# Side-chain replacements in a minibinder against a NIPSNAP family protein

The target is a NIPSNAP family containing protein from Streptomycetaceae.

Target sequence: MNADGHVHILDQVTLTNDQVSLWLGQFHDRYLPGALGRGMHLDRVWRSPAGRDATTVHILWTLPGIRAFYAMRGAAGADPSVAAFWAATDGYALDRGRRALQPTIPTPTTAPDAETSPGSSARPTPAASTGANA

Starting minibinder sequence: SKKDWKKDAELFLELAKEKGAKVSDKFRKAAYEYFSEGKYDKKGIGTKRGLAVSFGFVMAKYYENDDEFDEFFELELDF

Structure prediction before any mutation:
């Protein structure tokens, strides 16, 4: 199955509740401009509870293709300020992770009224949902 | 010298293979293209950070003339 070529990155950083605003400030001031310059598009930032005393911040990035994803990784690795940002995060974050994701065309549940457009190009837009949970 | 980049590319390929990369002819060609440009950090080749940097730029070369997207590359290494 051919995706639309976009690649997504999901960052998840778990912090004590009192560190979330500090981290988001540092993220916006010290990480985000470089990430934009490396071709990462900031798609979504969410948060969710991680137990009673912690919060996970979820950050979805979009890049235009797998070539751009790998060029970005090379540029990030070559930039000492990127490593410094994550090292500072690791000084107080409870956990973090990053994963690369590729869009998958959803398989609809078998419903009698489901309709699939014949011959449509499968070029899904990045999942930039407006927060409507299905 | 200009021949040093071939030695550095082969070191990269060996280290990538040790981390689980499948070194296809296409992958080797991409590595040679990247290292022959001479812009890489020679002193960093054998370090964890240097391997990650080189892998990123080599993979960008690997997909540079992508006429058809292969399956998502599963030789991702945590760096």
């Amino acid at each position: 199955m051919n995706a639309d070529g976009h690649v997504h990155i999901l960052d998840q950083v778990t912090l004590t509740n009192d560190q979330v605003s500090l981290w988001l400030g540092q993220f916006h001031d010290r990480y985000l401009p470089g990430a934009l310059g490396r071709g990462m598009h900031l798609d979504r930032v969410w948060r969710s509870p991680a137990g009673r005393d912690a919060t996970t911040v979820h950050i979805l990035w979009t890049l235009p293709g797998i070539r751009a994803f790998y060029a970005m990784r090379g540029a990030a690795g070559a930039d000492p300020s990127v490593a410094a940002f994550w090292a500072a995060t690791d000084g107080y974050a409870l956990d973090r992770g990053r994963r690369a994701l590729q869009p998958t065309i959803p398989t609809p549940t078998t419903a009698p009224d489901a309709e699939t457009s014949p011959g449509s190009s499968a070029r899904p837009t990045p999942a930039a949902s407006t927060g409507a949970n299905a | 010298s200009k021949k040093d980049w071939k030695k550095d590319a082969e070191l990269f390929l060996e280290l990538a293979k040790e981390k689980g990369a499948k070194v296809s002819d296409k992958f080797r060609k991409a590595a040679y293209e990247y290292f022959s440009e001479g812009k890489y950090d020679k002193k960093g080749i054998g370090t964890k950070r240097g391997l990650a940097v080189s892998f990123g730029f080599v993979m960008a070369k690997y997909y540079e003339n992508d006429d058809e997207f292969d399956e998502f590359f599963e030789l991702e290494l945590d760096f």

All structures and changes in binding described here are computed predictions, not experimental observations.

## Round 1: V53F

V53F, in the binder's third helix, gives a poorer predicted binder than the starting design, which remains the baseline. Val53 rests against Gly77 and Ala78 of a target helix, whereas the phenylalanine variant cannot be placed reliably on the target. Such small residues let the binder approach closely, probably leaving too little room for a ring.

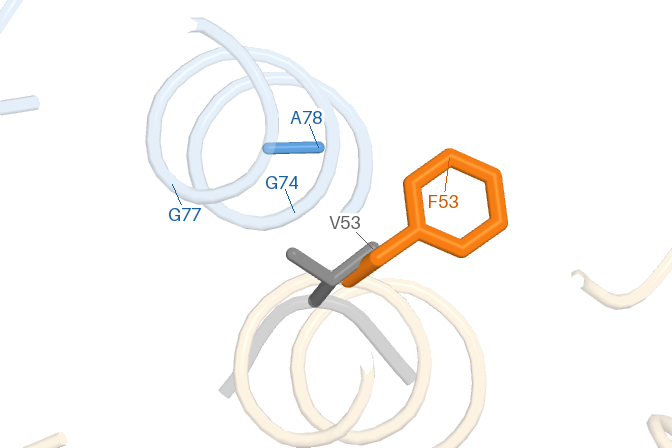
V53F, with the old side chain in gray, the new one in orange and target Gly74, Gly77 and Ala78 in blue. Throughout, dashed lines are the polar contacts of just the one model drawn; the text counts only contacts that most of the models share.

## Round 2: V53T

V53T is computed to be favorable and becomes the baseline. Threonine has roughly the shape of valine and keeps the packing against target Gly77 and Ala78, while adding hydrogen bonds to their backbone. A hydroxyl seems to suit a surface whose small side chains leave the main chain accessible. The gain comes even though binder Tyr63 loses contact with target Arg67.

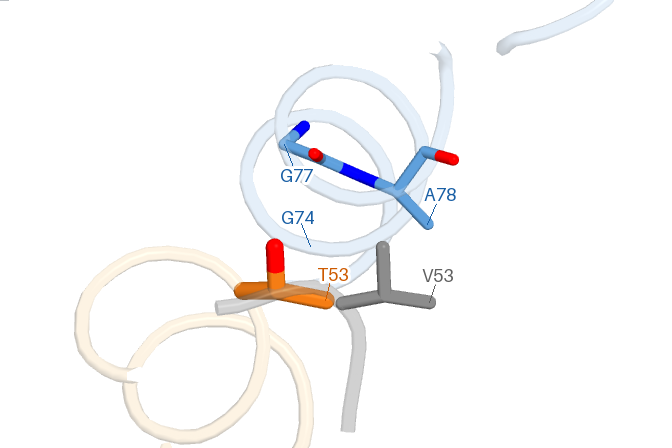
V53T beside target Gly74, Gly77 and Ala78.

## Round 3: F73Y

F73Y, in a binder loop, is predicted to be tolerated but brings no gain, so it is not kept. Phe73 makes a backbone hydrogen bond with target Tyr70; in the shifted pose, Tyr73 only grazes that residue. The added hydroxyl finds no steady partner on the target.

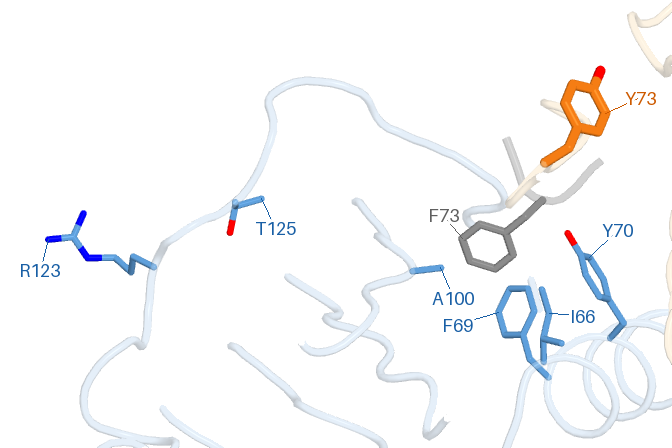
F73Y with target Ile66, Phe69, Tyr70 and Ala100.

## Round 4: E74K

E74K leaves predicted binding about level, and the baseline stands. Neither glutamate nor lysine at this loop position holds a lasting contact with the target, which may explain why reversing the charge matters so little in this design. The binder moves, and its Glu64 leaves target Arg67.

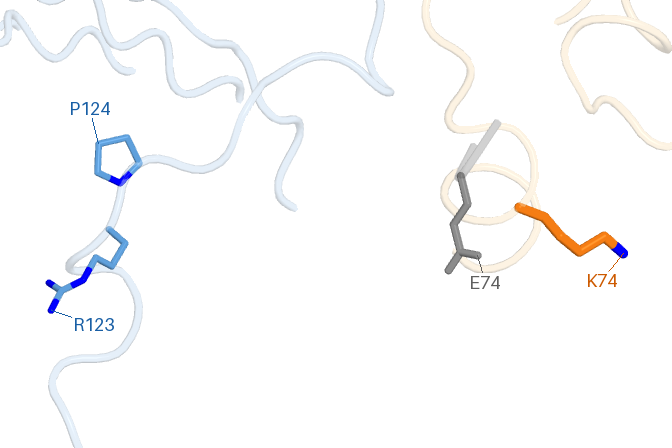
E74K near target Arg123 and Pro124.

## Round 5: R49H

R49H is a predicted loss and is dropped. From the third helix, Arg49 donates a hydrogen bond to the backbone of target Gly77 and lies against Gly77 and Pro80. Histidine merely brushes Gly77, and the pose changes. The shorter, stiffer side chain apparently lacks the reach to do both jobs.

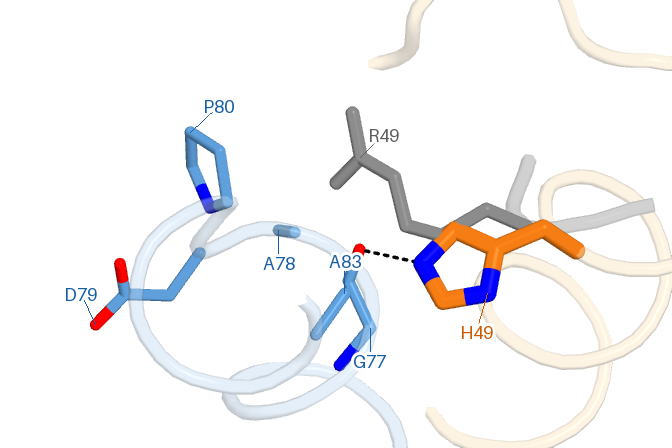
R49H with target Gly77, Ala78, Pro80 and Ala83.

## Round 6: F57E

F57E is predicted to be severely damaging and is rejected. In the baseline, Phe57 of the third helix covers target Ala71, Gly74 and Ala75, a shallow patch with no charged side chain. The glutamate variant has no dependable modelled arrangement. Losing the ring is a likely cause, perhaps compounded by the cost of placing a charge on this patch.

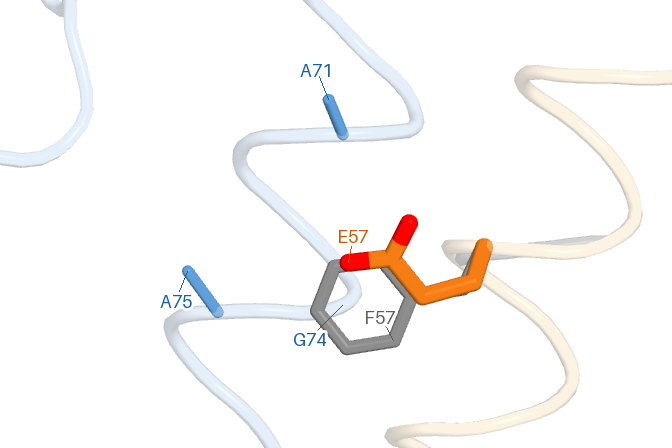
F57E against target Ala71, Gly74 and Ala75.

## Round 7: K19R and F73Y

K19R with F73Y is computed to be roughly neutral, and neither is retained. Position 19, in the binder's first helix, stays clear of the target with either basic residue. This time Tyr73 preserves the backbone hydrogen bond to target Tyr70. As the pose adjusts, binder Glu74 meets target Phe69 and binder Phe69 leaves target Gln102, an exchange with no evident net benefit.

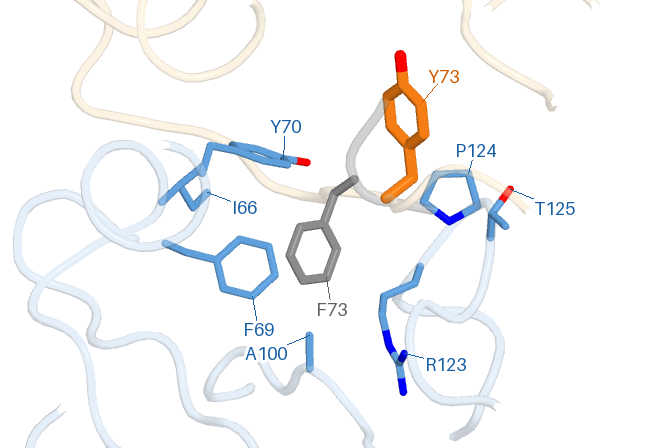
F73Y in the double variant, with target Ile66, Phe69, Tyr70 and Ala100.

## Round 8: F57L

F57L yields a far poorer predicted binder, leaving the baseline unchanged. Leucine is nonpolar like phenylalanine, yet the complex again cannot be modelled with confidence. Charge alone therefore cannot account for both results at this position. The patch formed by target Ala71, Gly74 and Ala75 seems to need the broad, flat face of a ring.

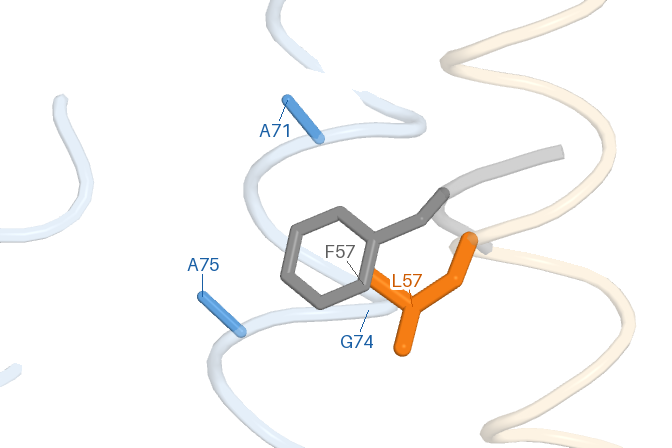
F57L against target Ala71, Gly74 and Ala75.

## Round 9: F57L and F72Y

Combining F57L with F72Y produces a large predicted loss, and the pair is discarded. Binder Phe72, in a loop, has only marginal contact with target Tyr70 in the baseline, and no trustworthy pose emerges for the variant. Since F57L alone does comparable damage, the result shows only that Tyr72 does not make up for the missing Phe57.

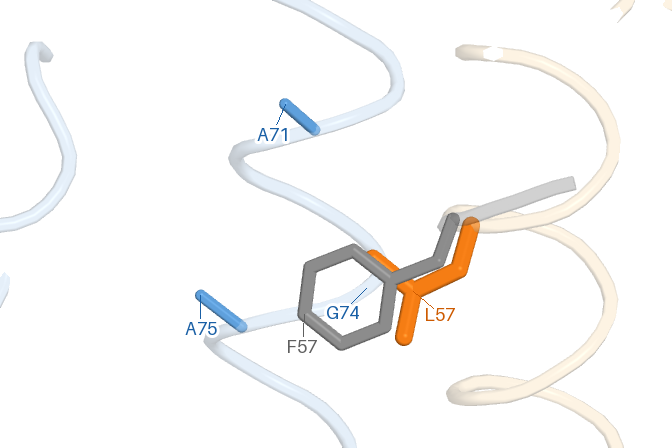
F57L in the double variant, with target Ala71, Gly74 and Ala75.

## Round 10: G56D

G56D, in the third helix, is computed to be unfavorable and is not adopted. Gly56 sits lightly against target Tyr70, Ala71, Arg73 and Gly74. Aspartate presses more firmly on Tyr70, Arg73 and Gly74, and forms a salt bridge with Arg73.

The binder shifts, however. Its Thr53 and Tyr63 pick up target Gly74 and Arg67, respectively, but Thr53 loses its hydrogen bond to Ala78 and binder Phe69 leaves target Gln102. The salt bridge apparently does not repay the disturbance of this close fit.

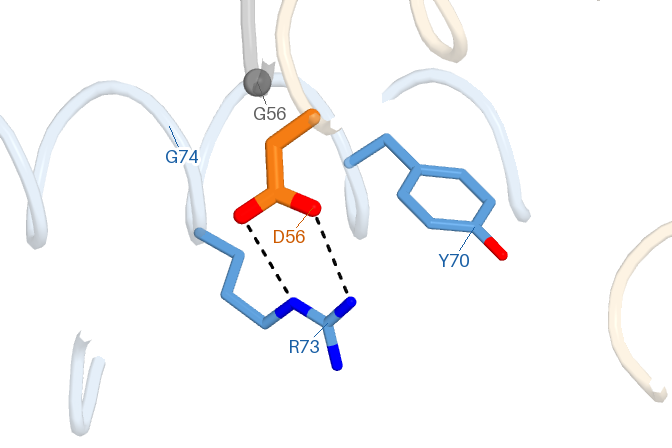
G56D with target Tyr70, Arg73 and Gly74.

## Round 11: E71H

Predicted binding is essentially unchanged by E71H, which is not carried forward. Glu71, in a binder loop, makes only glancing contact with target Arg123, and histidine has no persistent partner. The position appears to contribute little either way.

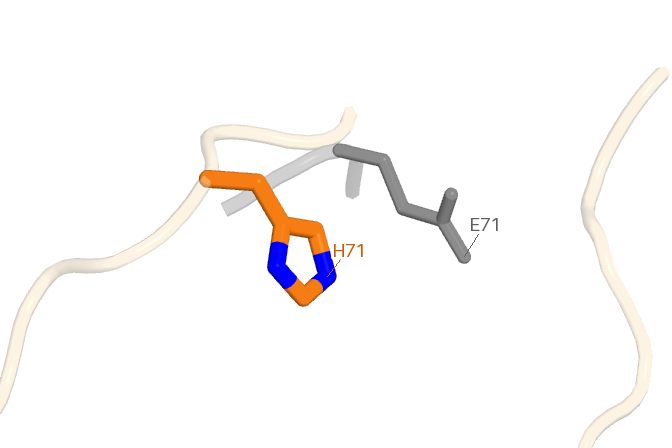
E71H, with the old binder laid onto the new pose and no target residue near enough to draw.

## Round 12: G56A and K61L

G56A and K61L, both in the third helix, are together predicted to be tolerated, without displacing the baseline. Ala56 makes firmer contact with target Arg73 than glycine does, while position 61 stays off the interface. In the altered pose, binder Thr53 gains target Gly74 but gives up its hydrogen bond to Ala78, and binder Glu64 leaves target Arg67. A methyl group seems to fit at position 56, at least alongside Leu61.

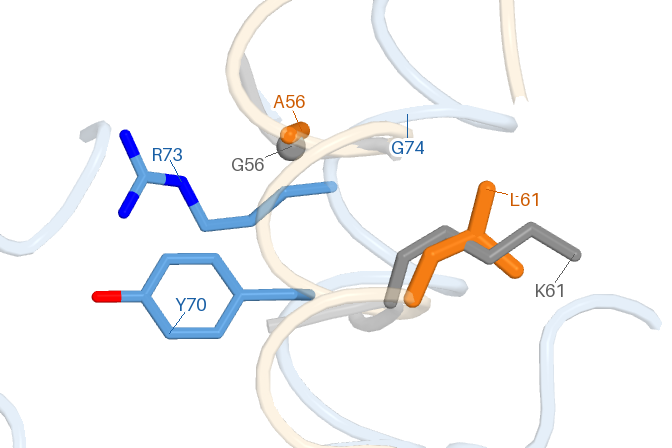
G56A and K61L, with target Tyr70, Arg73 and Gly74.

## Round 13: D67Y

D67Y makes a poorer predicted binder and is set aside. Asp67, in a loop, just reaches target Asn2, and tyrosine establishes no stable contact. The binder repositions, so that its Tyr63 regains target Arg67 while its Phe69 loses target Gln102. The cost may be indirect, through the shape of the loop, but the contacts do not settle it.

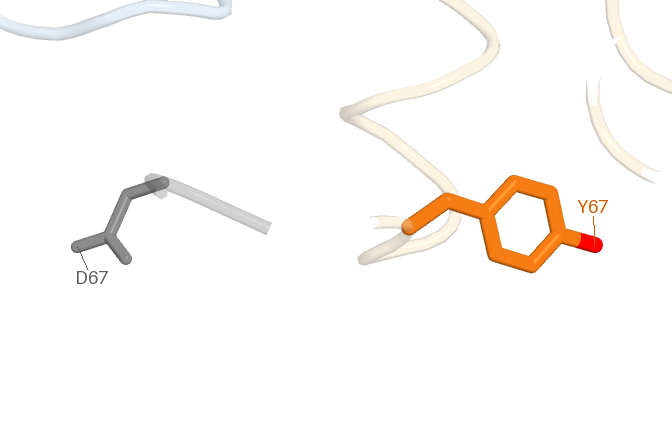
D67Y, with the old binder superposed on the new pose and no target residue in drawing range.

## Round 14: E64S and F72S

E64S with F72S brings a predicted gain, and both enter the baseline. Each loop side chain becomes smaller. Glu64 lies against target Arg67, whereas Ser64 only skims Ile66 and Arg67; Ser72 gives up the faint contact of Phe72 with target Tyr70.

The new interactions arise elsewhere as the binder resettles. Its Arg49 hydrogen-bonds to the backbone of target Ala78, its Ala60 makes a backbone hydrogen bond with target Arg67, and its Asn65 rests against that same arginine. Less bulk may permit a better seating, though neither replacement can be credited separately.

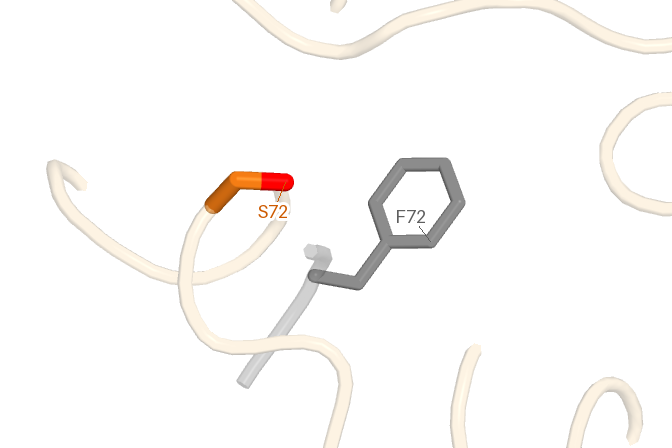
F72S in the double variant, with the old binder laid onto the new pose and no target residue close enough to show.

## Round 15: E76D

E76D is predicted to be advantageous and joins the baseline. Neither acid at this loop position has a steady contact with the target, but other binder residues gain some: Arg49 with target Ala83, Phe55 with Arg73, and Asp78 with Trp86. Shortening the side chain while keeping its charge may alter how the binder's tail lies, although the residue's own contacts offer no explanation.

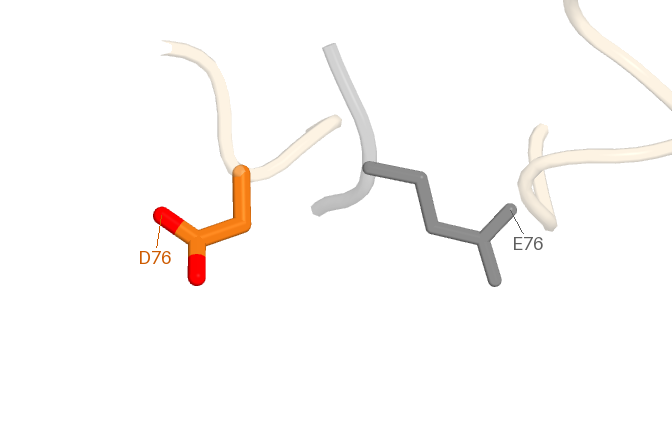
E76D, with no target residue near enough to draw.

## Round 16: F79V

F79V, at the binder's C terminus, is computed to be unfavorable and is rejected. Phe79 nestles against target Phe69, Met72, Arg73 and Arg98 and makes backbone hydrogen bonds with Tyr31 and Arg98. Valine holds none of these, and the contacts of binder Phe55 with target Arg73 and binder Asp78 with target Trp86 also disappear. The ring probably anchors the tail, holding its backbone where it can hydrogen-bond.

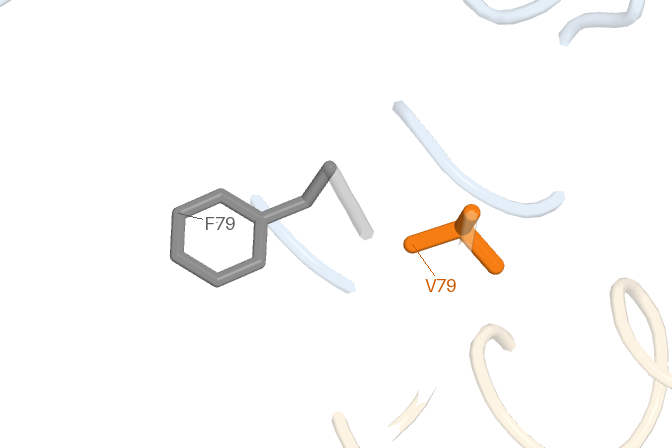
F79V, with the old binder superposed on the new pose and no target residue close enough to appear.

## Round 17: F55Y

F55Y makes little difference to predicted binding, so phenylalanine stays. Either ring at this third-helix position lies against target Tyr70 and Arg73, and the hydroxyl adds no hydrogen bond to the target. Elsewhere, binder Phe79 gains target Ile9 while binder Arg49 loses target Ala83.

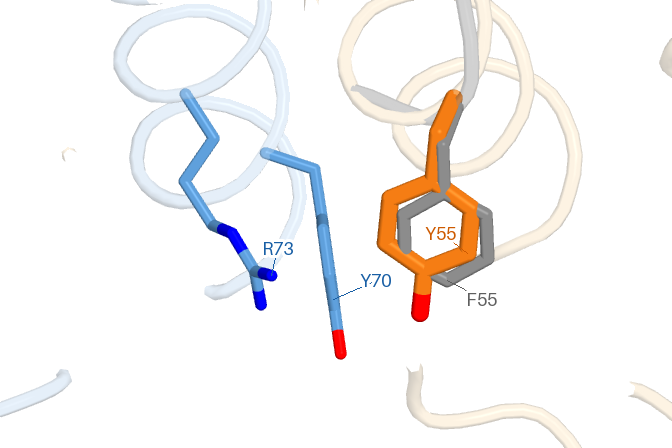
F55Y beside target Tyr70 and Arg73.

## Round 18: F69M

F69M is a predicted loss and is not kept. Binder Phe69 reaches from a loop to target Val7, Ile66, Phe69, Tyr70, Ala100 and Gln102, with a backbone hydrogen bond to Gln102. Methionine keeps all of this except the contact with Tyr70.

Further along the binder, Leu75 and Phe79 lose backbone hydrogen bonds to target Arg73 and Tyr31, respectively, and Asp78 leaves target Trp86. A rigid ring may fill this largely hydrophobic site better than a flexible chain, and so steady the tail that follows.

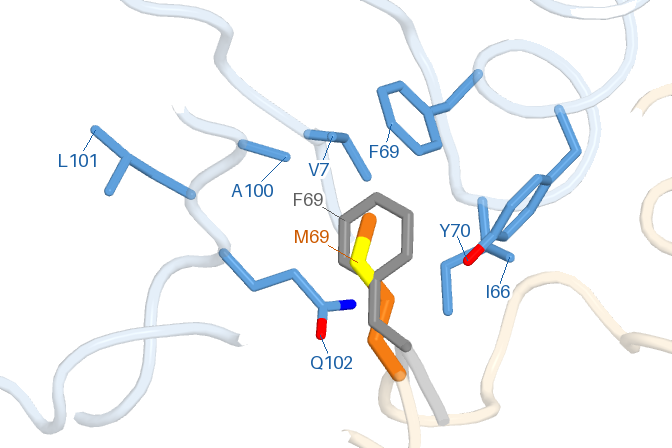
F69M among target Val7, Ile66, Phe69, Tyr70, Ala100 and Gln102.

## Round 19: G56L and D67W

G56L together with D67W is predicted to be highly damaging, and the baseline holds. Before the change, binder Gly56 faces the target helix around Tyr70 and Gly74, and binder Asp67 makes a backbone hydrogen bond with target Gln102. Afterwards, no credible pose is found. Leucine may crowd the helix and tryptophan may distort the loop, in keeping with the G56D and D67Y results, but their effects cannot be separated.

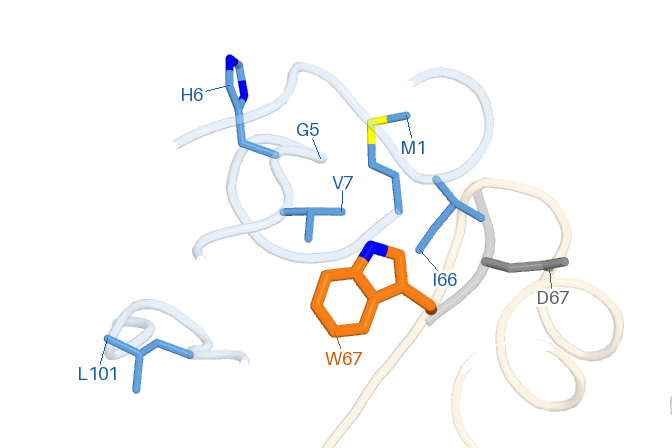
D67W in the double variant, with target Met1, His6, Val7, Ile66 and Leu101.

## The final design

The best design is the baseline reached in round 15, carrying V53T, E64S, F72S and E76D. It is a far better predicted binder than the starting design, and its interface is modelled with confidence.

Final sequence: SKKDWKKDAELFLELAKEKGAKVSDKFRKAAYEYFSEGKYDKKGIGTKRGLATSFGFVMAKYYSNDDEFDESFELDLDF

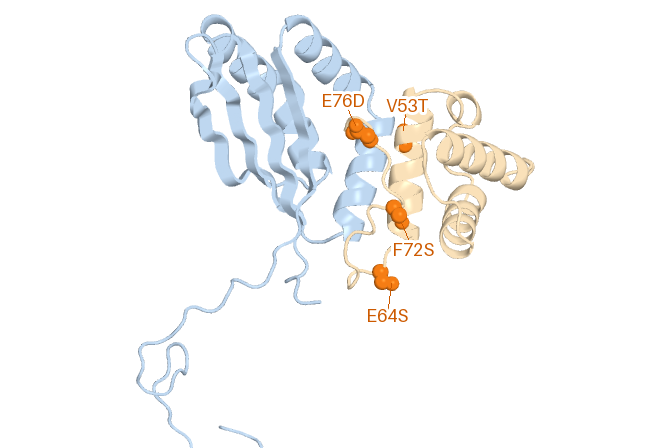
The final complex, with the target in pale blue, the binder in pale orange and the side chains that differ from the start as orange spheres.

## What the target asks of a binder

The predictions favor a binder helix fitted closely to the target's helical surface from Tyr70 to Ala78. Binder position 57 needs a ring such as phenylalanine over target Ala71, Gly74 and Ala75, and position 55 accepts phenylalanine or tyrosine against target Tyr70 and Arg73. Position 53 prefers threonine, which combines compact packing with hydrogen bonds to the target backbone, and position 49 prefers the reach of arginine. Position 56 is best kept as glycine or perhaps alanine.

Beyond the helix, the predictions favor phenylalanine at binder positions 69 and 79, each set between target helix and strand residues. The loop and tail also attach through backbone hydrogen bonds to target Arg67, Arg73 and Gln102. In the final model, binder Glu74 and Asp78 form salt bridges with target Arg73 and Arg96, respectively, although Asp78 also lies near the like-charged Asp90. The serine pair at binder positions 64 and 72 and aspartate at 76 appear to help indirectly.

The changes to avoid, on these predictions, are bulk at binder positions 53 and 56, aspartate at 56 despite its salt bridge, histidine at 49, a large aromatic residue at 67, and removal of the ring at 57, 69 or 79.